Scientist: The target is a nucleotide pyrophosphohydrolase, or possibly one domain of it, from an unclassified Candidatus Epulonipiscium. The site lies on its helices and mixes nonpolar side chains with charged, mostly acidic ones.

The target sequence is: MNEDIIEVRNDLINYLPKLEKGLTSILNKFKNEKESKAFSELTDALEGFTWILNVTQIIEPDLIDIFEFNEILETLLDAIENKDIETISDVIEFELIDLVIQWQEELETEE

The starting binder is a nanobody, numbered sequentially along its chain: QVQLQESGGGLVQAGGSLRLSCAASGTFIFAFYTGWYRQAPGKERELVAGIDFLGVTDYADSVKSRFTISRDNAKNTVYLQMNSLKPEDTAVYYCAAIRPPWDGPDYWGQGTQVTVSS

Co-folded model of the target and the binder:
Amino acid sequence: MNEDIIEVRNDLINYLPKLEKGLTSILNKFKNEKESKAFSELTDALEGFTWILNVTQIIEPDLIDIFEFNEILETLLDAIENKDIETISDVIEFELIDLVIQWQEELETEE
Amino acid sequence: QVQLQESGGGLVQAGGSLRLSCAASGTFIFAFYTGWYRQAPGKERELVAGIDFLGVTDYADSVKSRFTISRDNAKNTVYLQMNSLKPEDTAVYYCAAIRPPWDGPDYWGQGTQVTVSS
């Protein structure tokens, strides 16, 4: 395995738990009426997901079901545009966090 | 091990041009936010230009329109094209790379001196 691929793969493995915690923080901030900060952190999380998509195309091209993820993203972006906090929270809690956990588990089983 | 190596610094007359290079090894540079920073004598280090993993660029106001950051993924290298150089641009220029979640530079090069004479 290429040393450069191994290093980026390790970066991904180390980042995913941080993204998971960030998503949980966003949920808590929406529940505690800290919406402005929650939206700012959500922007950071979206950049994180975009980074994951970019690097996995090279290092783990089969990890992410791109069609599934794009549908989730479209739902999330529509909810963000409408400031539909209930839908944003549901997508984070029941879709995005589960995906991040799944990716962590799949990366652990592939050596 | 990730390493960044700058090159292309030197002495140039005002109005001249230089091109700095930042060659990365031990990783793929596309996986980072890469920034050029500079530090003049007696001053704090400041961000001059950055390029993120999508290729989106950002510039300090003082260098906007004169400097251009770019990336060549095949060569694993980030460039800073510096045109219309001024004596105020005299500094040591550093390449830096930032991992997610982008809290601040994780890797620094050793720096390359740029001196602009009037």

Colleague: All the structures and changes in binding here are computed predictions, not measurements. Each candidate is compared with the working design, the best so far. Swapped residues belong to the binder, and the residues they touch belong to the target.

Scientist: What about glycine 26 to isoleucine in CDR1, with leucine 54 to valine in CDR2? Gly26 grazes the target's Glu3, Asp4 and Glu7, while Leu54 rests on Thr50.

Colleague: That candidate is expected to be a weaker binder, and it has no reliable pose. Isoleucine may restrict the loop, or valine may fall short of Thr50.

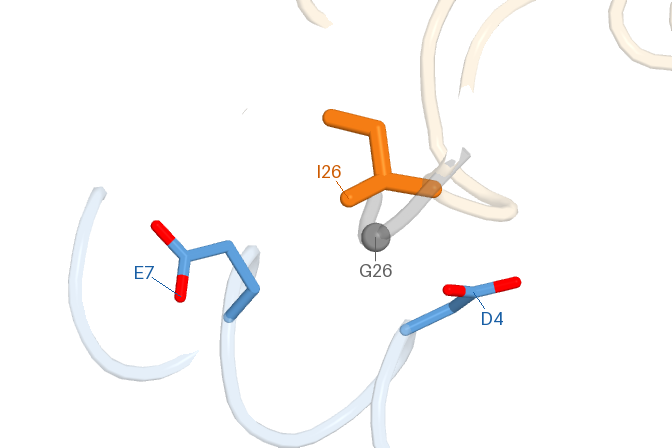
Glycine 26 to isoleucine, overlaid on the earlier pose near the target's Asp4 and Glu7, with the old side chain gray, the new one orange and target residues blue. Throughout, dashed lines are the polar contacts of just the one model drawn; the text follows the consensus of the predictions, so the two can differ.

Scientist: And phenylalanine 28 to asparagine with phenylalanine 53 to histidine? Phe28, in CDR1, lies against Asp4, Ile5 and Val8, and Phe53, in CDR2, against Thr50 and Trp51.

Colleague: The predicted effect is negative, with the binder's placement uncertain. Both swaps put polar groups on largely nonpolar surfaces, which probably costs packing.

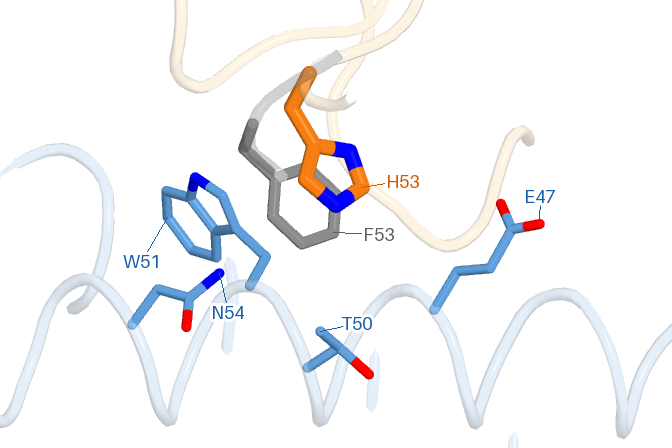
Phenylalanine 53 to histidine, with the target's Glu47, Thr50, Trp51 and Asn54.

Scientist: Suppose those same contacts stay nonpolar, with phenylalanine 28 to leucine and phenylalanine 53 to leucine?

Colleague: The calculation disfavors that too, and no dependable pose emerges. Hydrophobicity alone seems insufficient, so at least one position may need the broad, flat ring.

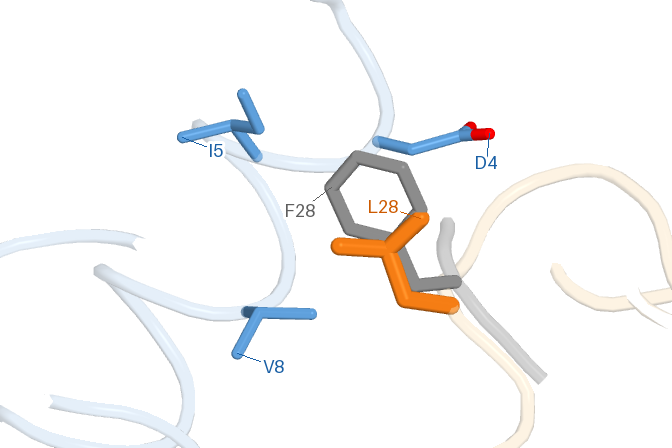
Phenylalanine 28 to leucine, beside the target's Asp4, Ile5 and Val8.

Scientist: Take isoleucine 29 to arginine and alanine 31 to leucine in CDR1, plus proline 100 to serine in CDR3. Ile29 has no steady contact. Ala31 touches Val8 and makes a backbone hydrogen bond to Trp51, while Pro100 sits against Tyr15 and Trp51.

Colleague: This is expected to be a much stronger binder and becomes the working design. The pose shifts: Arg29 lies on Ile58, Leu31 only brushes Trp51, and Ser100 stays against Trp51. The binder's Gln1 gains a backbone hydrogen bond to Glu7, and its Phe30 reaches Val8. Its Val2 and Thr27 leave Glu7, and Thr27 trades its hydrogen bond to Asp4 for packing. The new seating may explain the gain, but no single swap can take credit.

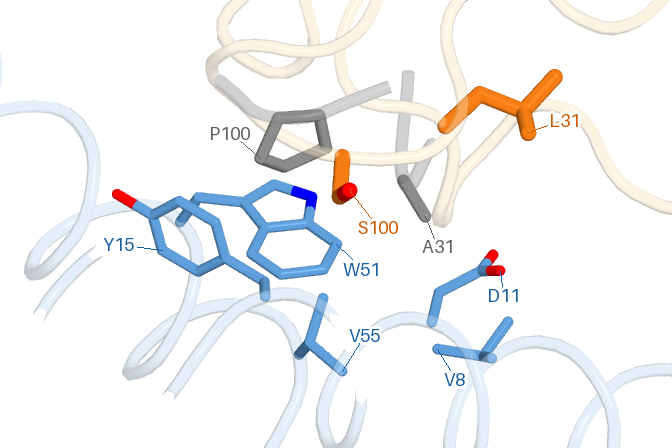
Proline 100 to serine and alanine 31 to leucine, among the target's Val8, Asp11, Tyr15, Trp51 and Val55.

Scientist: How about threonine 34 to isoleucine? That CDR1 residue has no consistent contact with the target.

Colleague: It is favored by the calculation, so Ile34 joins the working design. It makes no steady contact either, leaving the gain unexplained by the interface. It might support the loop from within the nanobody.

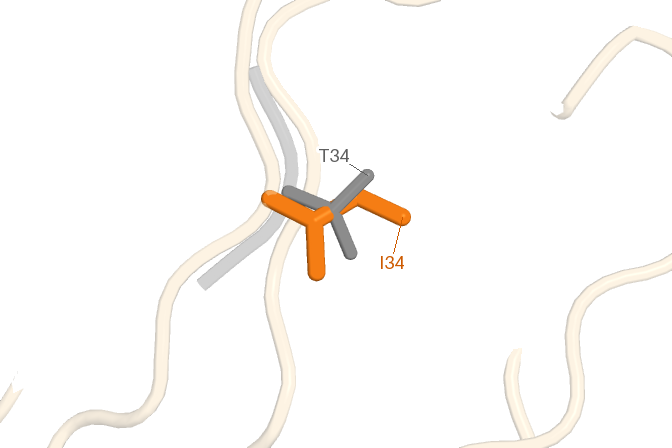
Threonine 34 to isoleucine, with no target residue close enough to draw.

Scientist: What does phenylalanine 32 to leucine do? In the working design, this CDR1 ring lies against Glu47 and Trp51.

Colleague: The predicted effect is strongly negative, and the pose becomes uncertain. Leucine probably cannot match the ring's broad fit beside Trp51.

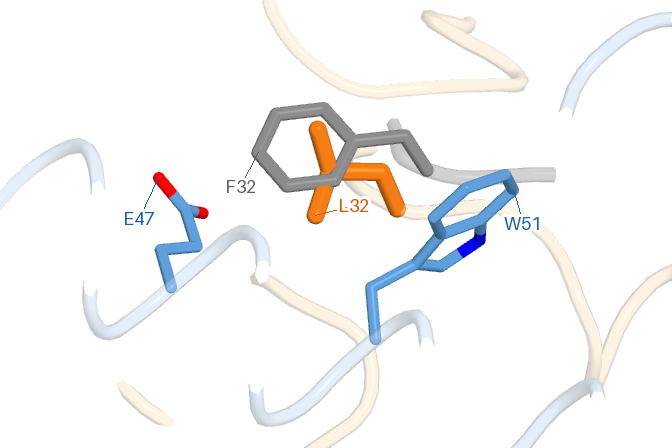
Phenylalanine 32 to leucine, next to the target's Glu47 and Trp51.

Scientist: Consider aspartate 52 to glutamate in CDR2, with arginine 99 to glutamine and aspartate 103 to glutamate in CDR3. Asp52 sits near the like-charged Glu47, Arg99 forms salt bridges with Glu7 and Asp11, and Asp103 skims Lys18.

Colleague: That is heavily disfavored, with no trustworthy pose. Glutamine cannot form those salt bridges, making it the likeliest cause, though either longer acid could contribute.

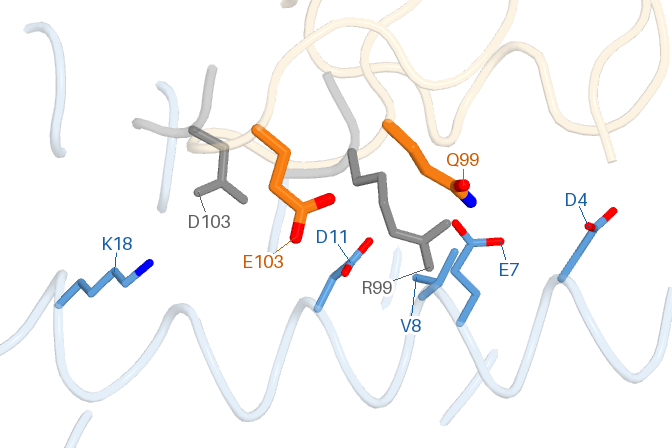
Arginine 99 to glutamine and aspartate 103 to glutamate, with the target's Glu7, Asp11 and Lys18.

Scientist: And phenylalanine 53 to arginine alone? Phe53 now covers Thr50, Trp51 and Asn54.

Colleague: Expect a much weaker binder, which the calculation cannot place reliably. Together with the histidine and leucine candidates, this suggests the patch prefers a large, nonpolar ring.

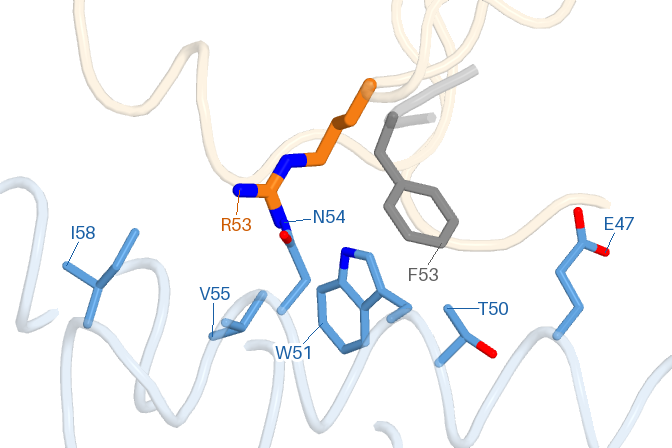
Phenylalanine 53 to arginine, overlaid on the earlier pose near the target's Glu47, Thr50, Trp51 and Asn54.

Scientist: What if we combine phenylalanine 30 to alanine, phenylalanine 32 to leucine and tryptophan 102 to glycine? Phe30 touches Val8, Val55, Ile58 and Ile59, and its backbone hydrogen-bonds to Trp51. Phe32 meets Glu47 and Trp51. Trp102, in CDR3, nestles among Tyr15, Lys18, Leu19, Gly22, Asp44 and Ala45.

Colleague: The calculation strongly disfavors it. Ala30 keeps only Val8 and the hydrogen bond, Leu32 keeps only Trp51, and Gly102 has no lasting contact. The binder's Pro101 loses Gly48, while its Arg29 gains a backbone hydrogen bond to Asn54. Lost packing is a plausible cause, but Leu32 is already unfavorable alone, so the other swaps' roles are unclear.

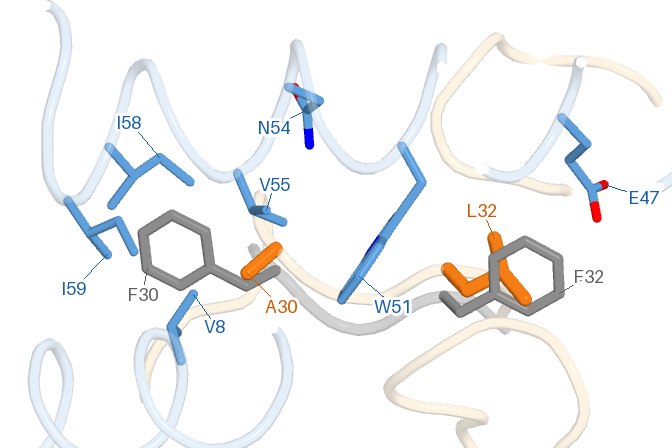
Phenylalanine 30 to alanine and phenylalanine 32 to leucine, with the target's Val8, Glu47, Trp51, Val55, Ile58 and Ile59.

Scientist: Then phenylalanine 32 to leucine and tryptophan 102 to glycine, this time with proline 105 to threonine? Pro105, in CDR3, has no regular contact.

Colleague: The predicted effect is again very negative. Leu32 still reaches Glu47 and Trp51, Gly102 makes just a backbone hydrogen bond to Lys18, and Thr105 has no steady partner. The binder's Gln1 loses its bond to Glu7, and its Asp52 is no longer near Glu47. Emptying the tryptophan's pocket probably hurts, although Leu32 again clouds the comparison.

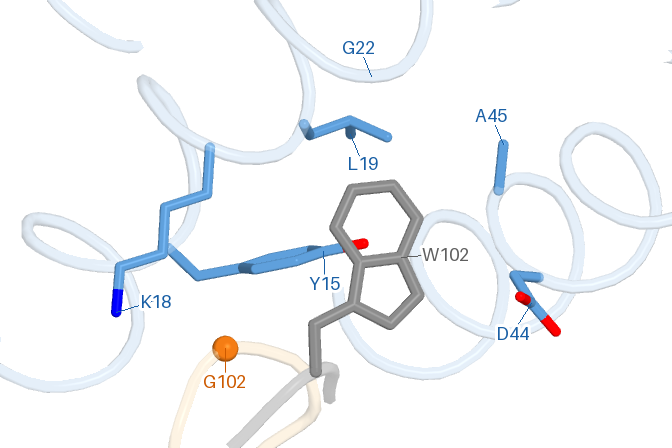
Tryptophan 102 to glycine, amid the target's Tyr15, Lys18, Leu19, Gly22, Asp44 and Ala45.

Scientist: What about leucine 31 to arginine? Leu31 makes only glancing contact with Trp51.

Colleague: It is expected to be a far weaker binder, with no settled pose. That slight contact doesn't explain the loss. Perhaps a long, charged side chain disturbs the loop's fit.

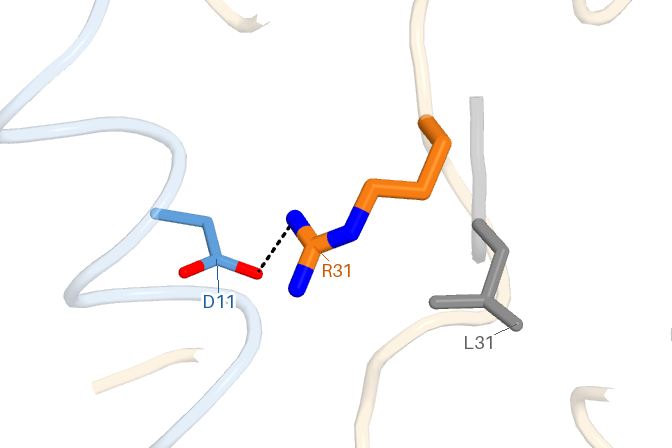
Leucine 31 to arginine, near the target's Asp11.

Scientist: How does phenylalanine 30 to tyrosine fare with proline 101 to aspartate? Phe30 occupies the patch of Val8, Val55, Ile58 and Ile59. Pro101, in CDR3, presses on Tyr15, Gly48 and Trp51.

Colleague: The pair is sharply disfavored, and its placement is unresolved. Either swap could be responsible, since they bring a hydroxyl and a charge into nonpolar surroundings.

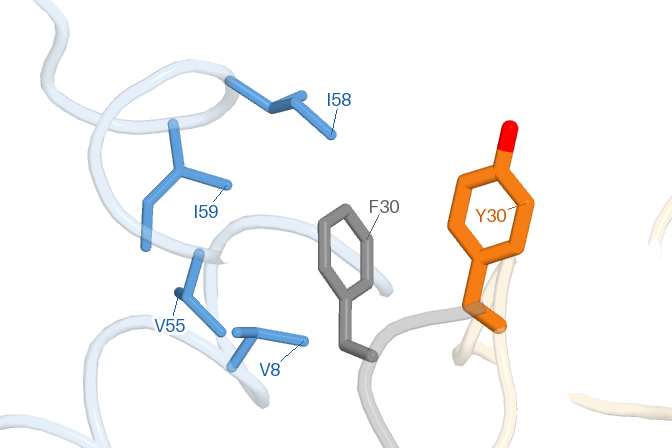
Phenylalanine 30 to tyrosine, overlaid on the earlier pose by the target's Val8, Val55, Ile58 and Ile59.

Scientist: And phenylalanine 30 to alanine, in that same patch, with tyrosine 107 to alanine? Tyr107, in CDR3, has no steady target contact.

Colleague: The predicted effect is positive, and both swaps enter the working design. Ala30 gives up Val55, Ile58 and Ile59 but retains Val8 and the backbone bond to Trp51. Ala107 makes no steady contact, and the binder's Arg29 gains a backbone hydrogen bond to Asn54. The smaller residue may let CDR1 settle closer, though the two swaps can't be separated. The ring at position 30 appears dispensable here.

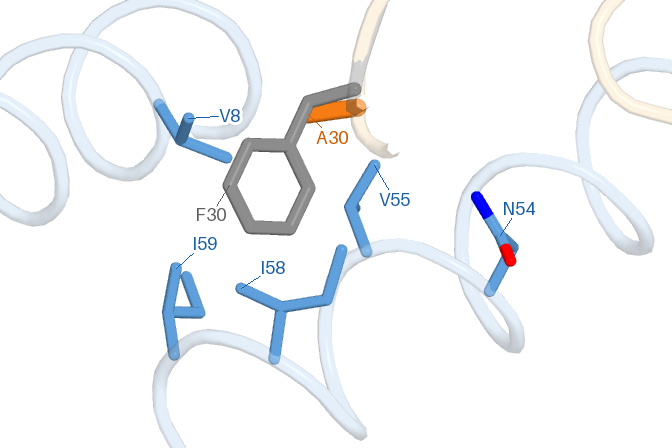
Phenylalanine 30 to alanine, with the target's Val8, Asn54, Val55, Ile58 and Ile59.

Scientist: What happens with leucine 54 to phenylalanine? Leu54 still leans on Thr50.

Colleague: That is expected to be a much weaker binder. Phe54 also touches Thr50, so the contacts offer no explanation. The candidate with valine here also fares worse, hinting that leucine's particular shape matters.

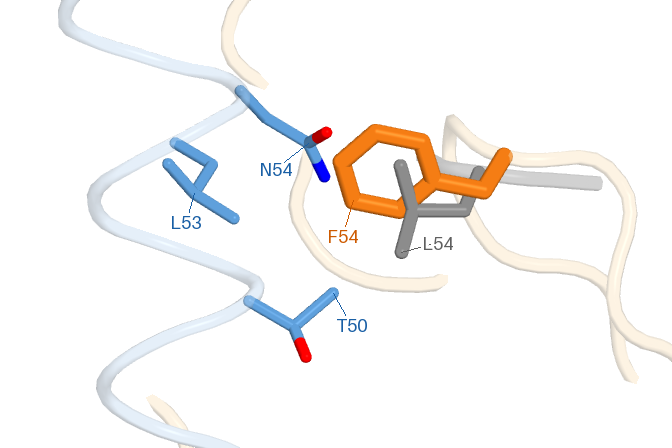
Leucine 54 to phenylalanine, with the old binder overlaid on the new pose near the target's Thr50, Leu53 and Asn54.

Scientist: Take alanine 30 to tyrosine, leucine 31 to tyrosine and phenylalanine 32 to threonine. Ala30 touches Val8 and hydrogen-bonds to Trp51, Leu31 brushes Trp51, and Phe32 lies on Glu47 and Trp51.

Colleague: The predicted effect is strongly negative, and no convincing pose results. The tyrosines may crowd the loop, while threonine removes a ring that even leucine cannot replace.

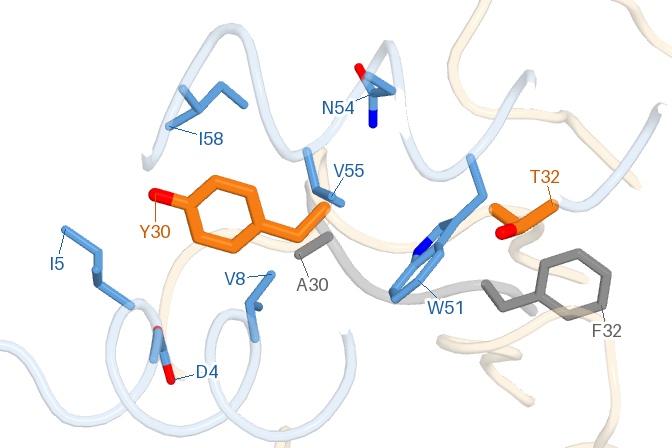
Alanine 30 to tyrosine and phenylalanine 32 to threonine, with the target's Val8, Trp51, Val55 and Ile58.

Scientist: How about leucine 31 to arginine, leucine 54 to asparagine and proline 101 to valine? Leu31 grazes Trp51, Leu54 meets Thr50, and Pro101 rests against Tyr15 and Trp51.

Colleague: The calculation heavily disfavors this and leaves the pose in doubt. Arg31 might account for that by itself, given its earlier result, so we learn little about the others.

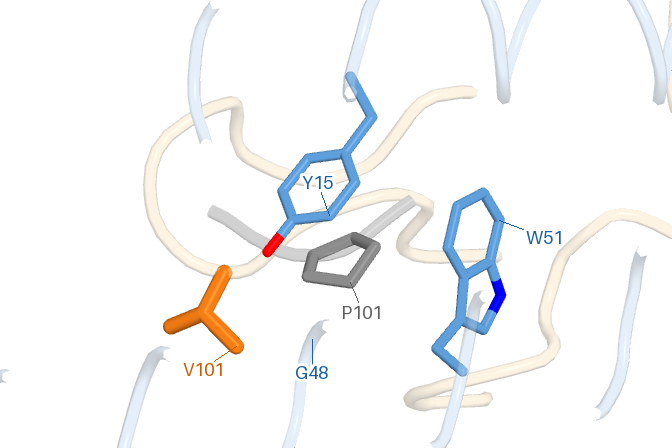
Proline 101 to valine, overlaid on the earlier pose by the target's Tyr15, Gly48 and Trp51.

Scientist: And threonine 27 to asparagine with proline 101 to threonine? Thr27, in CDR1, touches Asp4 and Val8, and Pro101 touches Tyr15 and Trp51.

Colleague: It is expected to be a far weaker binder, again without a clear pose. Asparagine lacks threonine's methyl group, and proline may both stiffen CDR3 and fit against the target's aromatic rings. Every candidate lacking Pro101 fares much worse, but each carries other swaps.

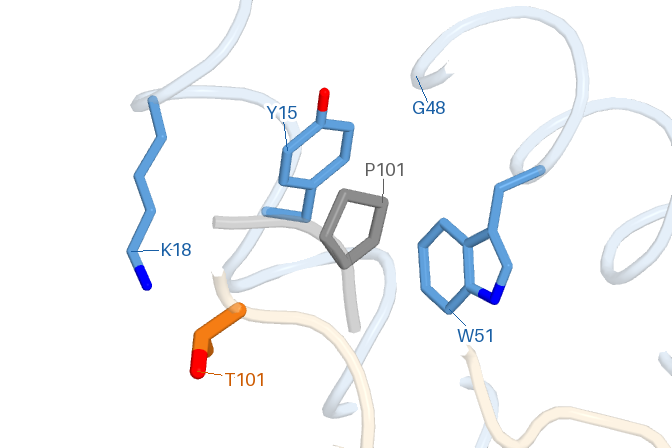
Proline 101 to threonine, overlaid on the earlier pose near the target's Tyr15, Lys18, Gly48 and Trp51.

Scientist: Which design is best overall?

Colleague: The one carrying Arg29, Ala30, Leu31, Ile34, Ser100 and Ala107. It is predicted to bind much more strongly than the start, with a confidently modelled interface.

Its sequence is: QVQLQESGGGLVQAGGSLRLSCAASGTFRALFYIGWYRQAPGKERELVAGIDFLGVTDYADSVKSRFTISRDNAKNTVYLQMNSLKPEDTAVYYCAAIRSPWDGPDAWGQGTQVTVSS

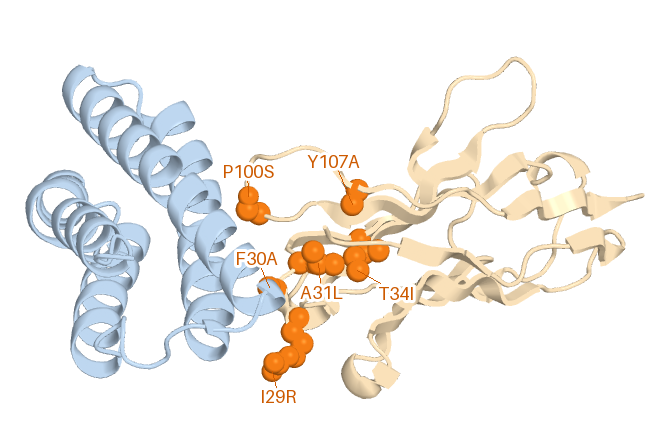
The whole final complex, with the target pale blue, the binder pale orange and side chains that differ from the start as orange spheres.

Scientist: So what does this target want from a binder?

Colleague: The predictions favor close packing around the target's Trp51, supplied by the binder's Phe32, Phe53, Ser100 and Pro101, plus a backbone hydrogen bond from Ala30. Single swaps support keeping the phenylalanines at 32 and 53, leucine at 54 against Thr50, and isoleucine at 34, away from the target. With less direct evidence, they favor the rigid Pro101 and the bulky Trp102, which fills the pocket by the target's Tyr15, Lys18 and Leu19.

Around that core, the binder's Arg99 pairs with Glu7 and Asp11, and its Asp103 with Lys18. Its Thr27 rests on Asp4 and Val8, while Gln1 hydrogen-bonds to Glu7 and Arg29's backbone to Asn54.

The predictions argue against shrinking Phe32, placing arginine at 31 or 53, or enlarging Leu54 to phenylalanine. They also caution against neutralizing Arg99 or putting tyrosine at 30, where a small side chain suffices.